Tuning a minibinder against a single-stranded DNA-binding protein

The starting design is a helical minibinder of 68 residues, modelled with its first helix lying across the strands of a single-stranded DNA-binding protein from Bradyrhizobium. All structures and binding effects here come from computation, and none is measured.

Target sequence, possibly one domain of the protein: MSIEAAFFGTLGRDAECKTSGAGKNYLRLNVRVGDGKDQQWITVAVFDDDALARADKMTKGARVYTEGRLSVSEWTGTDGAKRLGLSVMASHCRLAHIGRLKRDLDALAGRSF

Starting binder: HEEEEEEESEESFFMFFLMFRFAGIFENMMAEGMSPKEIYKNMKKIFKDEGVSEEMVKMLFNKVLKEQ

Here is the predicted structure of the unmutated complex.
Amino acid sequence: MSIEAAFFGTLGRDAECKTSGAGKNYLRLNVRVGDGKDQQWITVAVFDDDALARADKMTKGARVYTEGRLSVSEWTGTDGAKRLGLSVMASHCRLAHIGRLKRDLDALAGRSF
Amino acid sequence: HEEEEEEESEESFFMFFLMFRFAGIFENMMAEGMSPKEIYKNMKKIFKDEGVSEEMVKMLFNKVLKEQ
């Protein structure tokens, strides 16, 4: 049994292409979800071939949509504060264009009776 | 007979994801200025609560160091 998560977020740095111990290529992403006080960082592993093919476009500041298996760990920082380690093994990950989504929503609102 | 692709191997997914989580937490602790010794001590504590043996934690810690 596992927890499945789905979220939009922003890359905090360029995606890294890595190789697993089993020899499979994957992307490592650092994804920021939310802003300000609700902000969460999630580390994402992506094995999806379509995402790997677009790795050069997964740069710092890119918007992404992710679905996958979530794991949460709690650890204590050097100041004694509790930290969360959030990791996702993605079953799906794609580039998302927030500006396009906003334009689509604005168009729908402008045409309503 | 389960001759399916990589997703069939529950052990393979478990080991990969465990190592991936180790790498992520390791990097966060490094960013806070923890030494490798402090990181190892913390990782043992975290994964003890998840039922991961100390031997397994040691192996993963060494693998993450070599693959960084």
């Amino acid at each position: 049994m596992s927890i499945e998560a789905a979220f939009f977020g922003t890359l905090g740095r360029d995606a890294e292409c890595k190789t697993s111990g089993a020899g499979k290529n994957y992307l490592r992403l650092n994804v920021r979800v939310g802003d300000g006080k609700d902000q969460q960082w999630i580390t994402v592993a992506v094995f999806d071939d379509d995402a790997l093919a677009r790795a050069d476009k997964m740069t710092k500041g890119a918007r992404v949509y992710t679905e996958g298996r979530l794991s949460v760990s709690e650890w204590t920082g050097t100041d004694g504060a509790k930290r969360l380690g959030l990791s996702v093994m993605a079953s799906h990950c794609r580039l998302a264009h927030i500006g396009r989504l906003k334009r689509d929503l604005d168009a729908l609102a402008g045409r309503s009776f | 007979h389960e001759e399916e692709e990589e997703e069939e191997s529950e052990e393979s997914f478990f080991m990969f994801f465990l190592m991936f989580r180790f790498a992520g937490i390791f990097e966060n602790m490094m960013a806070e200025g923890m030494s490798p010794k402090e990181i190892y001590k913390n990782m043992k504590k975290i994964f003890k609560d998840e039922g991961v043996s100390e031997e397994m934690v040691k192996m993963l810690f060494n693998k993450v160091l070599k693959e960084q």

At one end of the interface, the binder's Phe13, Phe16, Phe17 and Phe20 cover a target surface that includes Tyr26, Ala45, Ser87 and Met89. Midway, binder Arg21 hydrogen-bonds to target Ser71 and Ser73, while binder Glu27 pairs with target Arg13 and Arg28. At the other end, the binder's Ile25, Asn28, Met29, Glu32, Met34 and Ile46 gather around target Trp75. Each mutant is made from the running best, initially this design, and compared with it.

1. Claim: the Glu3Ile and Phe20Leu double mutant binds about as well as the starting design. True or false? Prediction: false; it binds better. Position 3 makes no lasting target contact with either side chain. The smaller Leu20 keeps the phenylalanine's packing against target Thr43, Val44 and Ala45 but gives up Tyr26, Arg28 and Ser87. Target Arg28 switches its salt bridge from binder Glu27 to Glu67, and binder Glu32 gains packing against target Arg83. This mutant alone cannot show which mutation helps. Both are carried forward.

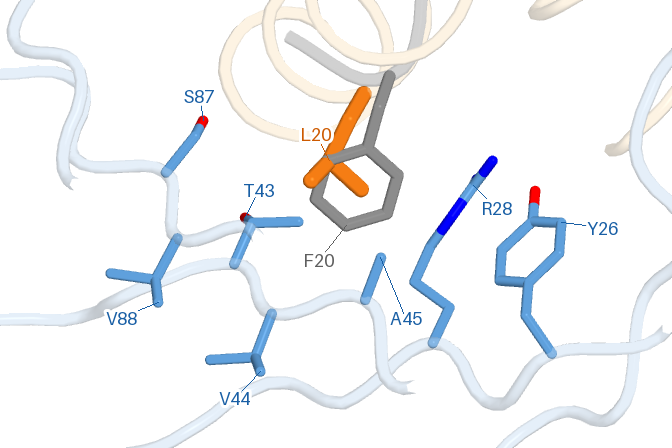
Phe20Leu near target Tyr26, Arg28, Thr43, Val44 and Ala45, with the old side chain gray, the new one orange and target residues blue. The close-ups each come from a single predicted structure, whose polar contacts are dashed; only those that persist from model to model count as bonds in the text.

2. How would you describe the impact of Phe13Met on binding? Prediction: most likely negligible. In the first helix of the running best, Phe13 rests against target Arg69 and Met89, whereas methionine reaches only Met89. The ring's contact with Arg69 seems to add little. The running best stays as it is.

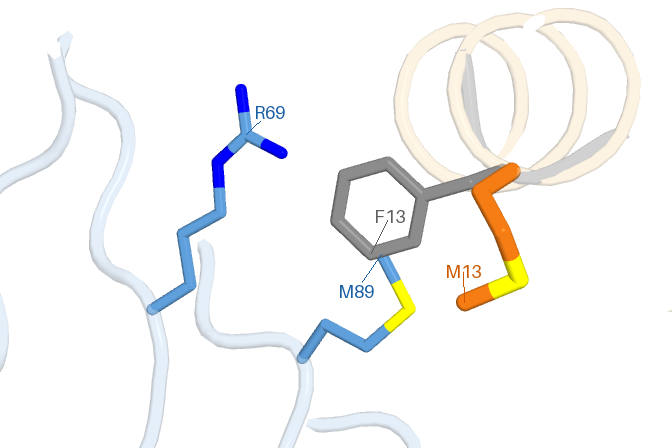
Phe13Met with target Arg69 and Met89.

3. How does Phe13Val alter the way the binder recognises the target? Prediction: recognition is essentially unchanged. Valine also keeps target Met89 and loses Arg69, while binder Leu20 picks up target Ser87. A modest hydrophobic side chain appears sufficient at position 13, but with nothing gained, phenylalanine remains.

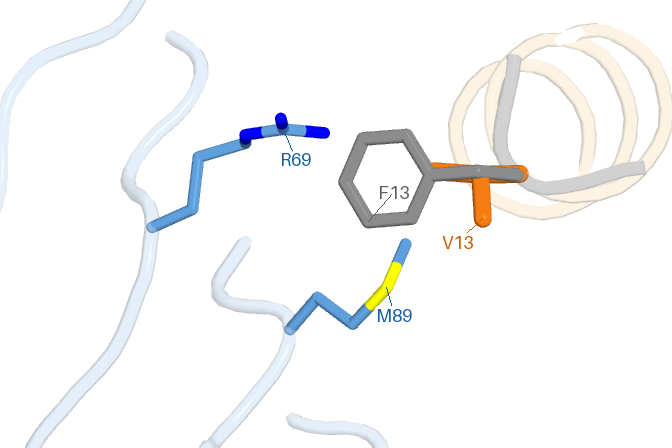
Phe13Val beside target Arg69 and Met89.

4. Does Glu32Arg make this binder stickier to the target? Prediction: no, far less sticky. Glu32, late in the first helix, packs against target Trp75 and Arg83, forms a salt bridge with Arg83 and hydrogen-bonds to the backbone of Thr78. The mutant cannot be placed reliably on the target, so its contacts are unknown. Reversing the charge plausibly turns attraction to Arg83 into repulsion. Glu32 is retained.

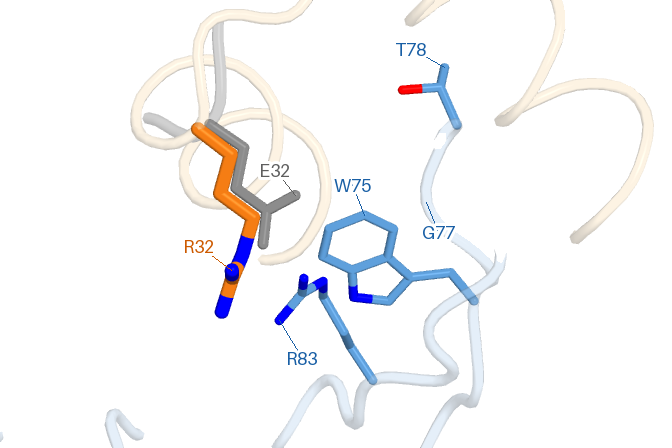
Glu32Arg with target Trp75, Gly77, Thr78 and Arg83.

5. Claim: the Phe17Ala mutant and the running best bind about equally. True or false? Prediction: true, about equally. The phenylalanine spreads over target Arg69, Ser71, Ser87, Val88 and Met89, while alanine only grazes Met89. Binder Arg21 also loses its hydrogen bond to target Ser71, and Leu20 gains target Ser87. The contacts do not explain why so large a loss costs so little. The mutation is not adopted.

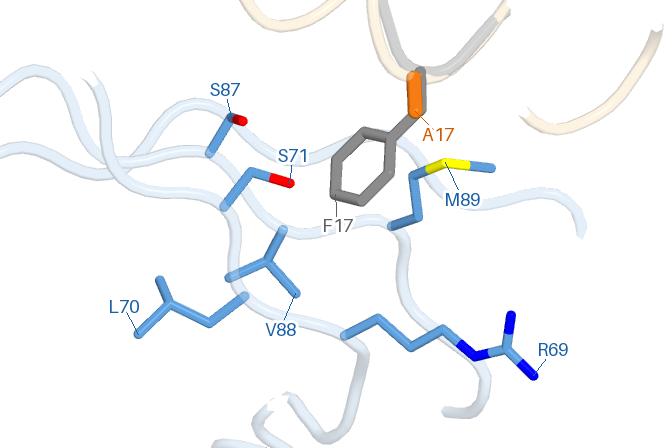
Phe17Ala with target Arg69, Ser71, Ser87, Val88 and Met89.

6. What impact does Leu20Phe have on binding? Prediction: most likely a negative one. The restored ring adds target Tyr26 and Arg28 to leucine's contacts with Thr43, Val44 and Ala45, but binder Glu67 loses its salt bridge to Arg28. Because Ile3 is still present, this reversal isolates position 20 and supports leucine as a source of the first mutant's gain. The ring may keep Arg28 from pairing with Glu67. Leu20 stays.

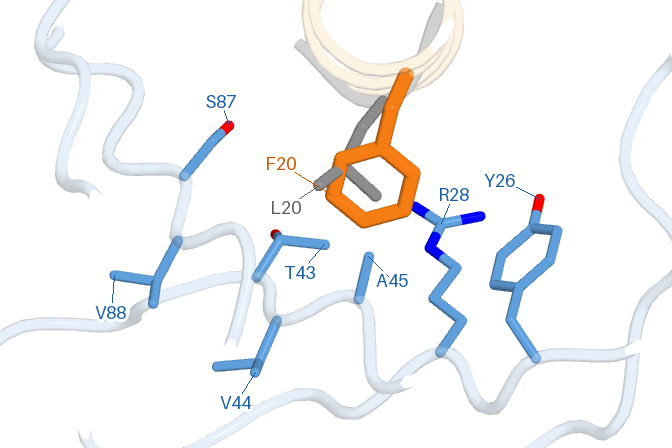
Leu20Phe near target Tyr26, Arg28, Thr43, Val44 and Ala45.

7. How do Met29Ile and Ile46Asn together alter recognition of the target? Prediction: recognition worsens. Ile29 still touches target Trp75, but Asn46, in the second helix, trades that contact for a hydrogen bond to the backbone of target Glu74. Binder Met34 also leaves Trp75, and Glu32 stops packing against target Arg83. New hydrogen bonds from binder Glu32 and Asn42 to target Thr78 and the Thr76 backbone, respectively, do not compensate. Thinner hydrophobic cover over the tryptophan may be the cause, though neither mutation is tested alone. Both are dropped.

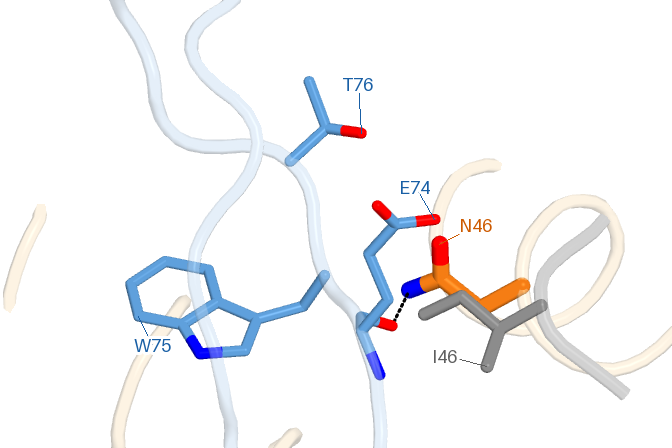
Ile46Asn with target Glu74, Trp75 and Thr76.

8. Do Arg21Thr and Ile25Val make the binder stickier? Prediction: no, less sticky. The short Thr21 hydrogen-bonds to target Ser87 in place of arginine's partners, Ser71 and Ser73. Val25 keeps target Trp75 but lacks the isoleucine's contact with Ser73. Both mutations thus withdraw from Ser73, which may matter, although their effects cannot be separated. Neither is kept.

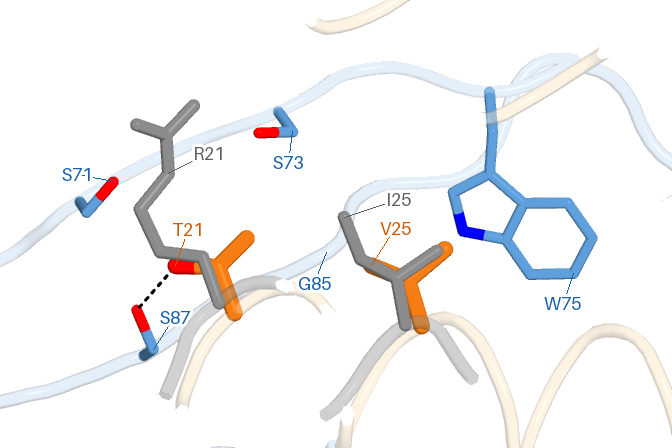
Arg21Thr and Ile25Val with target Ser71, Ser73, Trp75 and Ser87.

9. Claim: the Ile25Leu mutant and the running best bind about equally. True or false? Prediction: false; the mutant binds better. Both side chains pack against target Ser73 and Trp75, so a change of partners cannot account for the gain. Leucine branches farther from the backbone and generally suits helices better, so it may fit more closely or steady the first helix. Leu25 joins the running best.

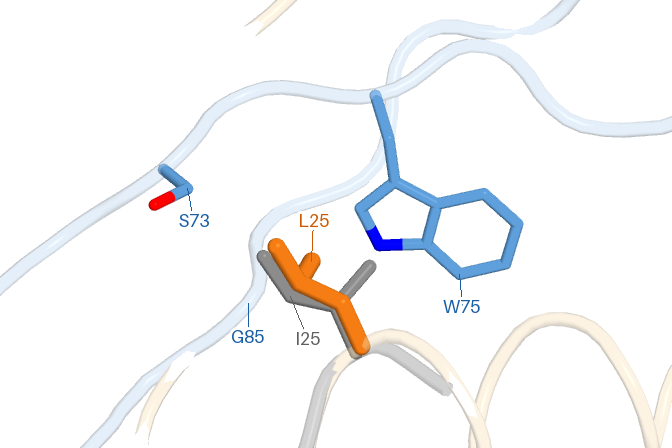
Ile25Leu beside target Ser73 and Trp75.

10. How would you describe the combined impact of Glu27Gln and Glu32Thr? Prediction: most likely negative. Gln27 loses the glutamate's salt bridge to target Arg13 and its hydrogen bond to Asn30. Thr32 still packs against target Trp75 and Arg83, but without the salt bridge or the hydrogen bond to the Thr78 backbone. Removing negative charges that face arginines is a likely cause, though the share of each is unknown. Both glutamates stay.

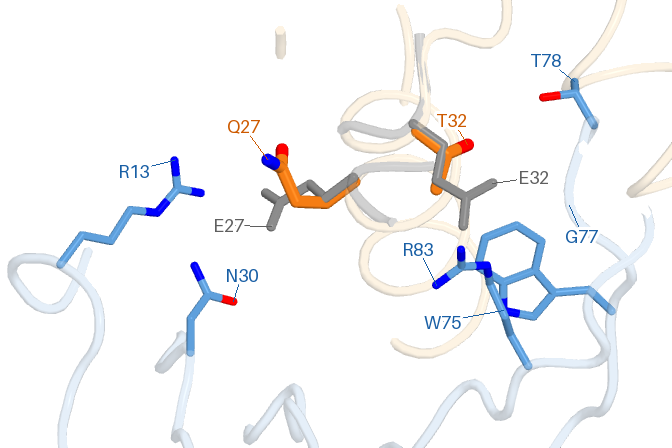
Glu27Gln and Glu32Thr with target Arg13, Asn30, Trp75, Thr78 and Arg83.

11. How do Glu8Ala and Arg21Leu alter the way the binder recognises the target? Prediction: recognition becomes far worse. Glu8 has no persistent target contact, whereas Arg21 hydrogen-bonds to target Ser71 and Ser73, which a leucine side chain cannot do. That makes position 21 the likelier cause, but the mutations come together and the model finds no trustworthy arrangement of the complex to inspect. Both are discarded.

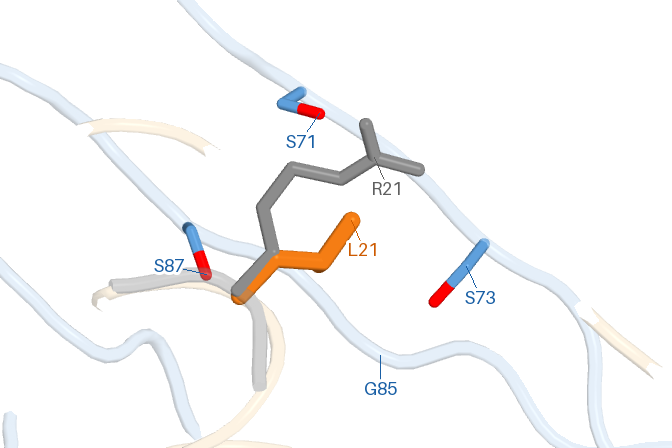
Arg21Leu near target Ser71, Ser73 and Ser87.

12. Do Ala23Thr and Asn28Met make this binder stickier? Prediction: no, about equally sticky. Binder Thr23 packs against target Arg28, which alanine only brushes. Binder Met28 lies against target Trp75, as the asparagine does. Extra bulk and hydrophobicity at these first-helix positions bring no apparent benefit as a pair, and the running best is unchanged.

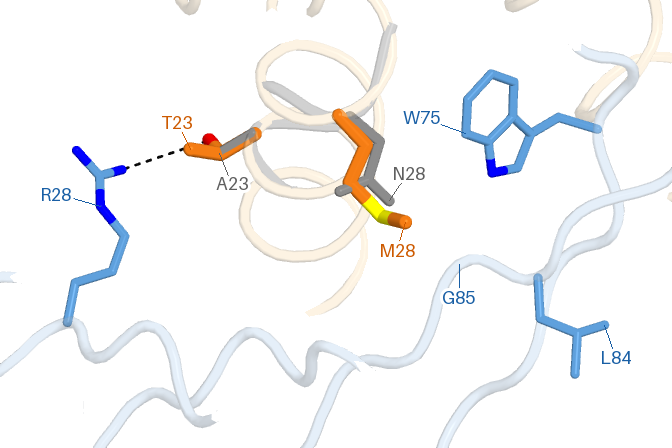
Ala23Thr and Asn28Met with target Arg28, Trp75 and Leu84.

13. Claim: the Arg21Gln mutant and the running best bind about equally. True or false? Prediction: false; the mutant binds worse. Glutamine preserves the packing and hydrogen bond with target Ser71 but loses the bond to Ser73. This single mutation shows that the model prefers arginine here. Its long reach and multiple hydrogen-bond donors may be the reason, which also fits the threonine and leucine mutants. Arg21 is kept.

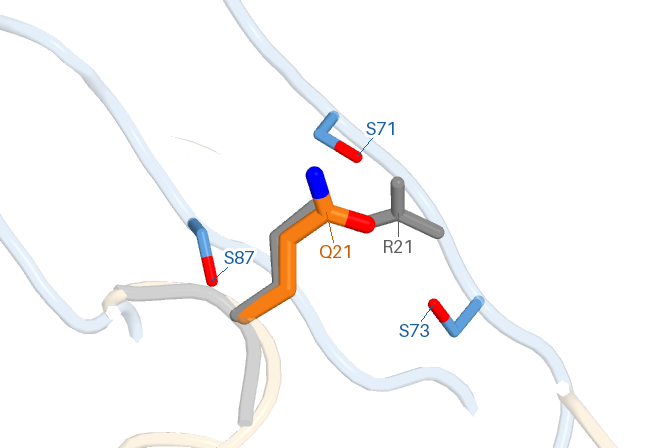
Arg21Gln with target Ser71, Ser73 and Ser87.

14. What is the impact of Phe17Ser on binding? Prediction: most likely negligible. The ring's packing against target Arg69, Ser71, Ser87 and Met89 shrinks to glancing contact with Ser71 and Met89. As with alanine, binder Arg21 loses its hydrogen bond to Ser71 at no evident cost. Position 17 appears tolerant despite its broad footprint. Phe17 remains in the running best.

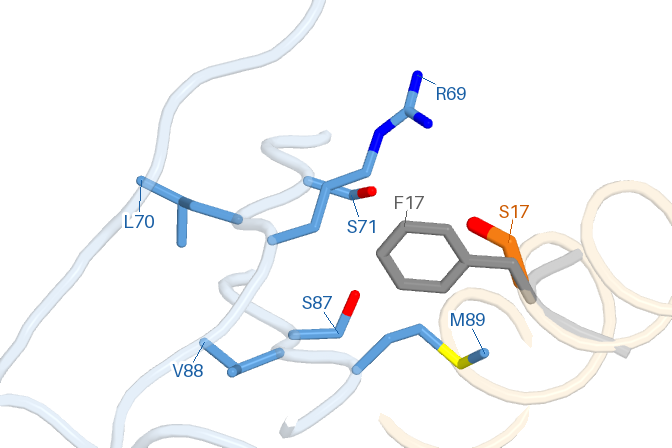
Phe17Ser beside target Arg69, Ser71, Ser87 and Met89.

15. How does Gly24Asp alter recognition of the target? Prediction: recognition worsens greatly. Gly24, in the first helix, only skims target Thr43. Aspartate packs against that residue and hydrogen-bonds to it, but binder Leu20 loses target Val44, and Glu67 loses its salt bridge to target Arg28. A charged side chain probably crowds a place where the helix lies close to the strands. The glycine stays.

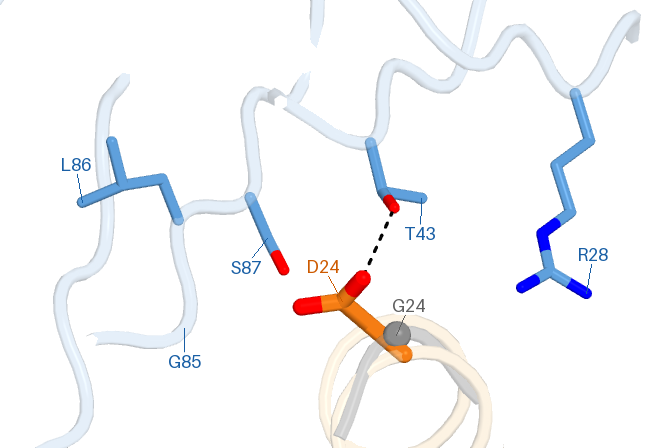
Gly24Asp with target Arg28, Thr43, Gly85 and Ser87.

16. Does Glu2Val make the binder stickier? Prediction: no, about equally sticky. Position 2 sits at the start of the first helix, and neither side chain holds a contact with the target. Its distance from the interface probably explains the indifference. The mutation is not carried forward.

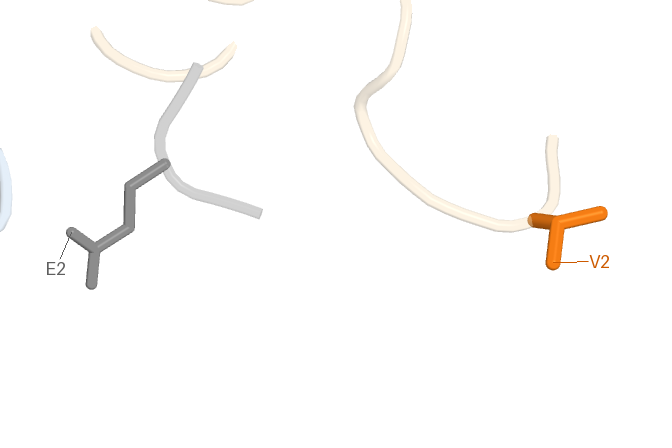
Glu2Val, with the old binder laid onto the new pose and no target residue close enough to be drawn.

17. Claim: the Met19Phe mutant and the running best bind about equally. True or false? Prediction: false; the mutant binds better. Like methionine, Phe19 makes only faint contact with target Tyr26 and Arg28. The changes appear elsewhere: binder Leu20 now packs against target Arg28, and Glu67, in the third helix, against target Lys18. The rigid ring may act indirectly by settling the surrounding side chains. Phe19 is adopted.

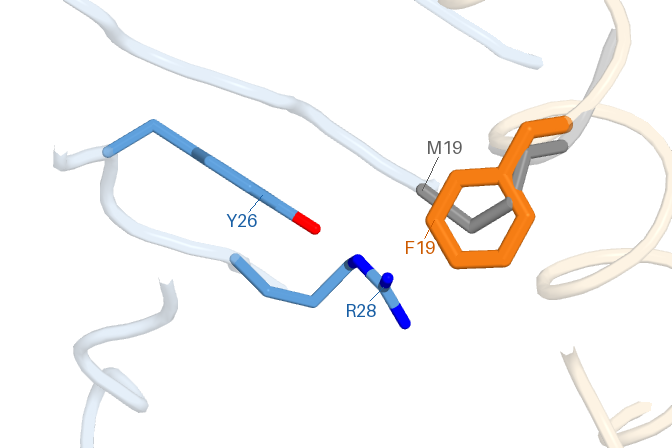
Met19Phe near target Tyr26 and Arg28.

The best design overall carries Glu3Ile, Met19Phe, Phe20Leu and Ile25Leu. It is predicted to bind far better than the starting design, and its interface is modelled with confidence.

Final binder: HEIEEEEESEESFFMFFLFLRFAGLFENMMAEGMSPKEIYKNMKKIFKDEGVSEEMVKMLFNKVLKEQ

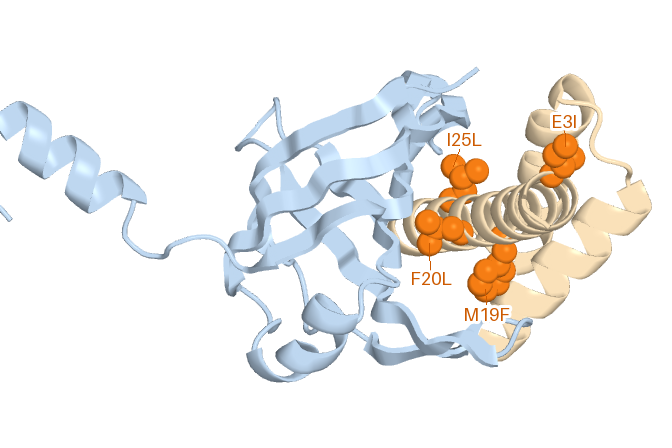
The whole final complex, with the target pale blue, the binder pale orange and the side chains that differ from the start as orange spheres.

What does this target want from a binder? The predictions favor a helix lying close against its strands, with leucine at binder position 20 over target Thr43, Val44 and Ala45, glycine at 24 and phenylalanine at the peripheral position 19. Binder Phe16 packs broadly around target Tyr26, Phe47 and Met89, though its importance is untested. Around target Trp75, they favor leucine at 25 and hydrophobic cover from Met29, Met34 and Ile46.

Among polar contacts, the predictions favor arginine at binder position 21, facing target Ser71 and Ser73, and glutamate at 32, facing target Arg83. Binder Glu27 pairs with target Arg13, and Glu67 with target Lys18 and Arg28, although neither is mutated alone. Positions 13 and 17 each tolerate smaller side chains.

The predictions argue against a positive charge at 32, neutralising 27 and 32 together, shortening Arg21, an aspartate at 24 or a phenylalanine at 20. The last two add contacts of their own yet weaken modelled binding, so judge each mutation by what happens across the whole interface.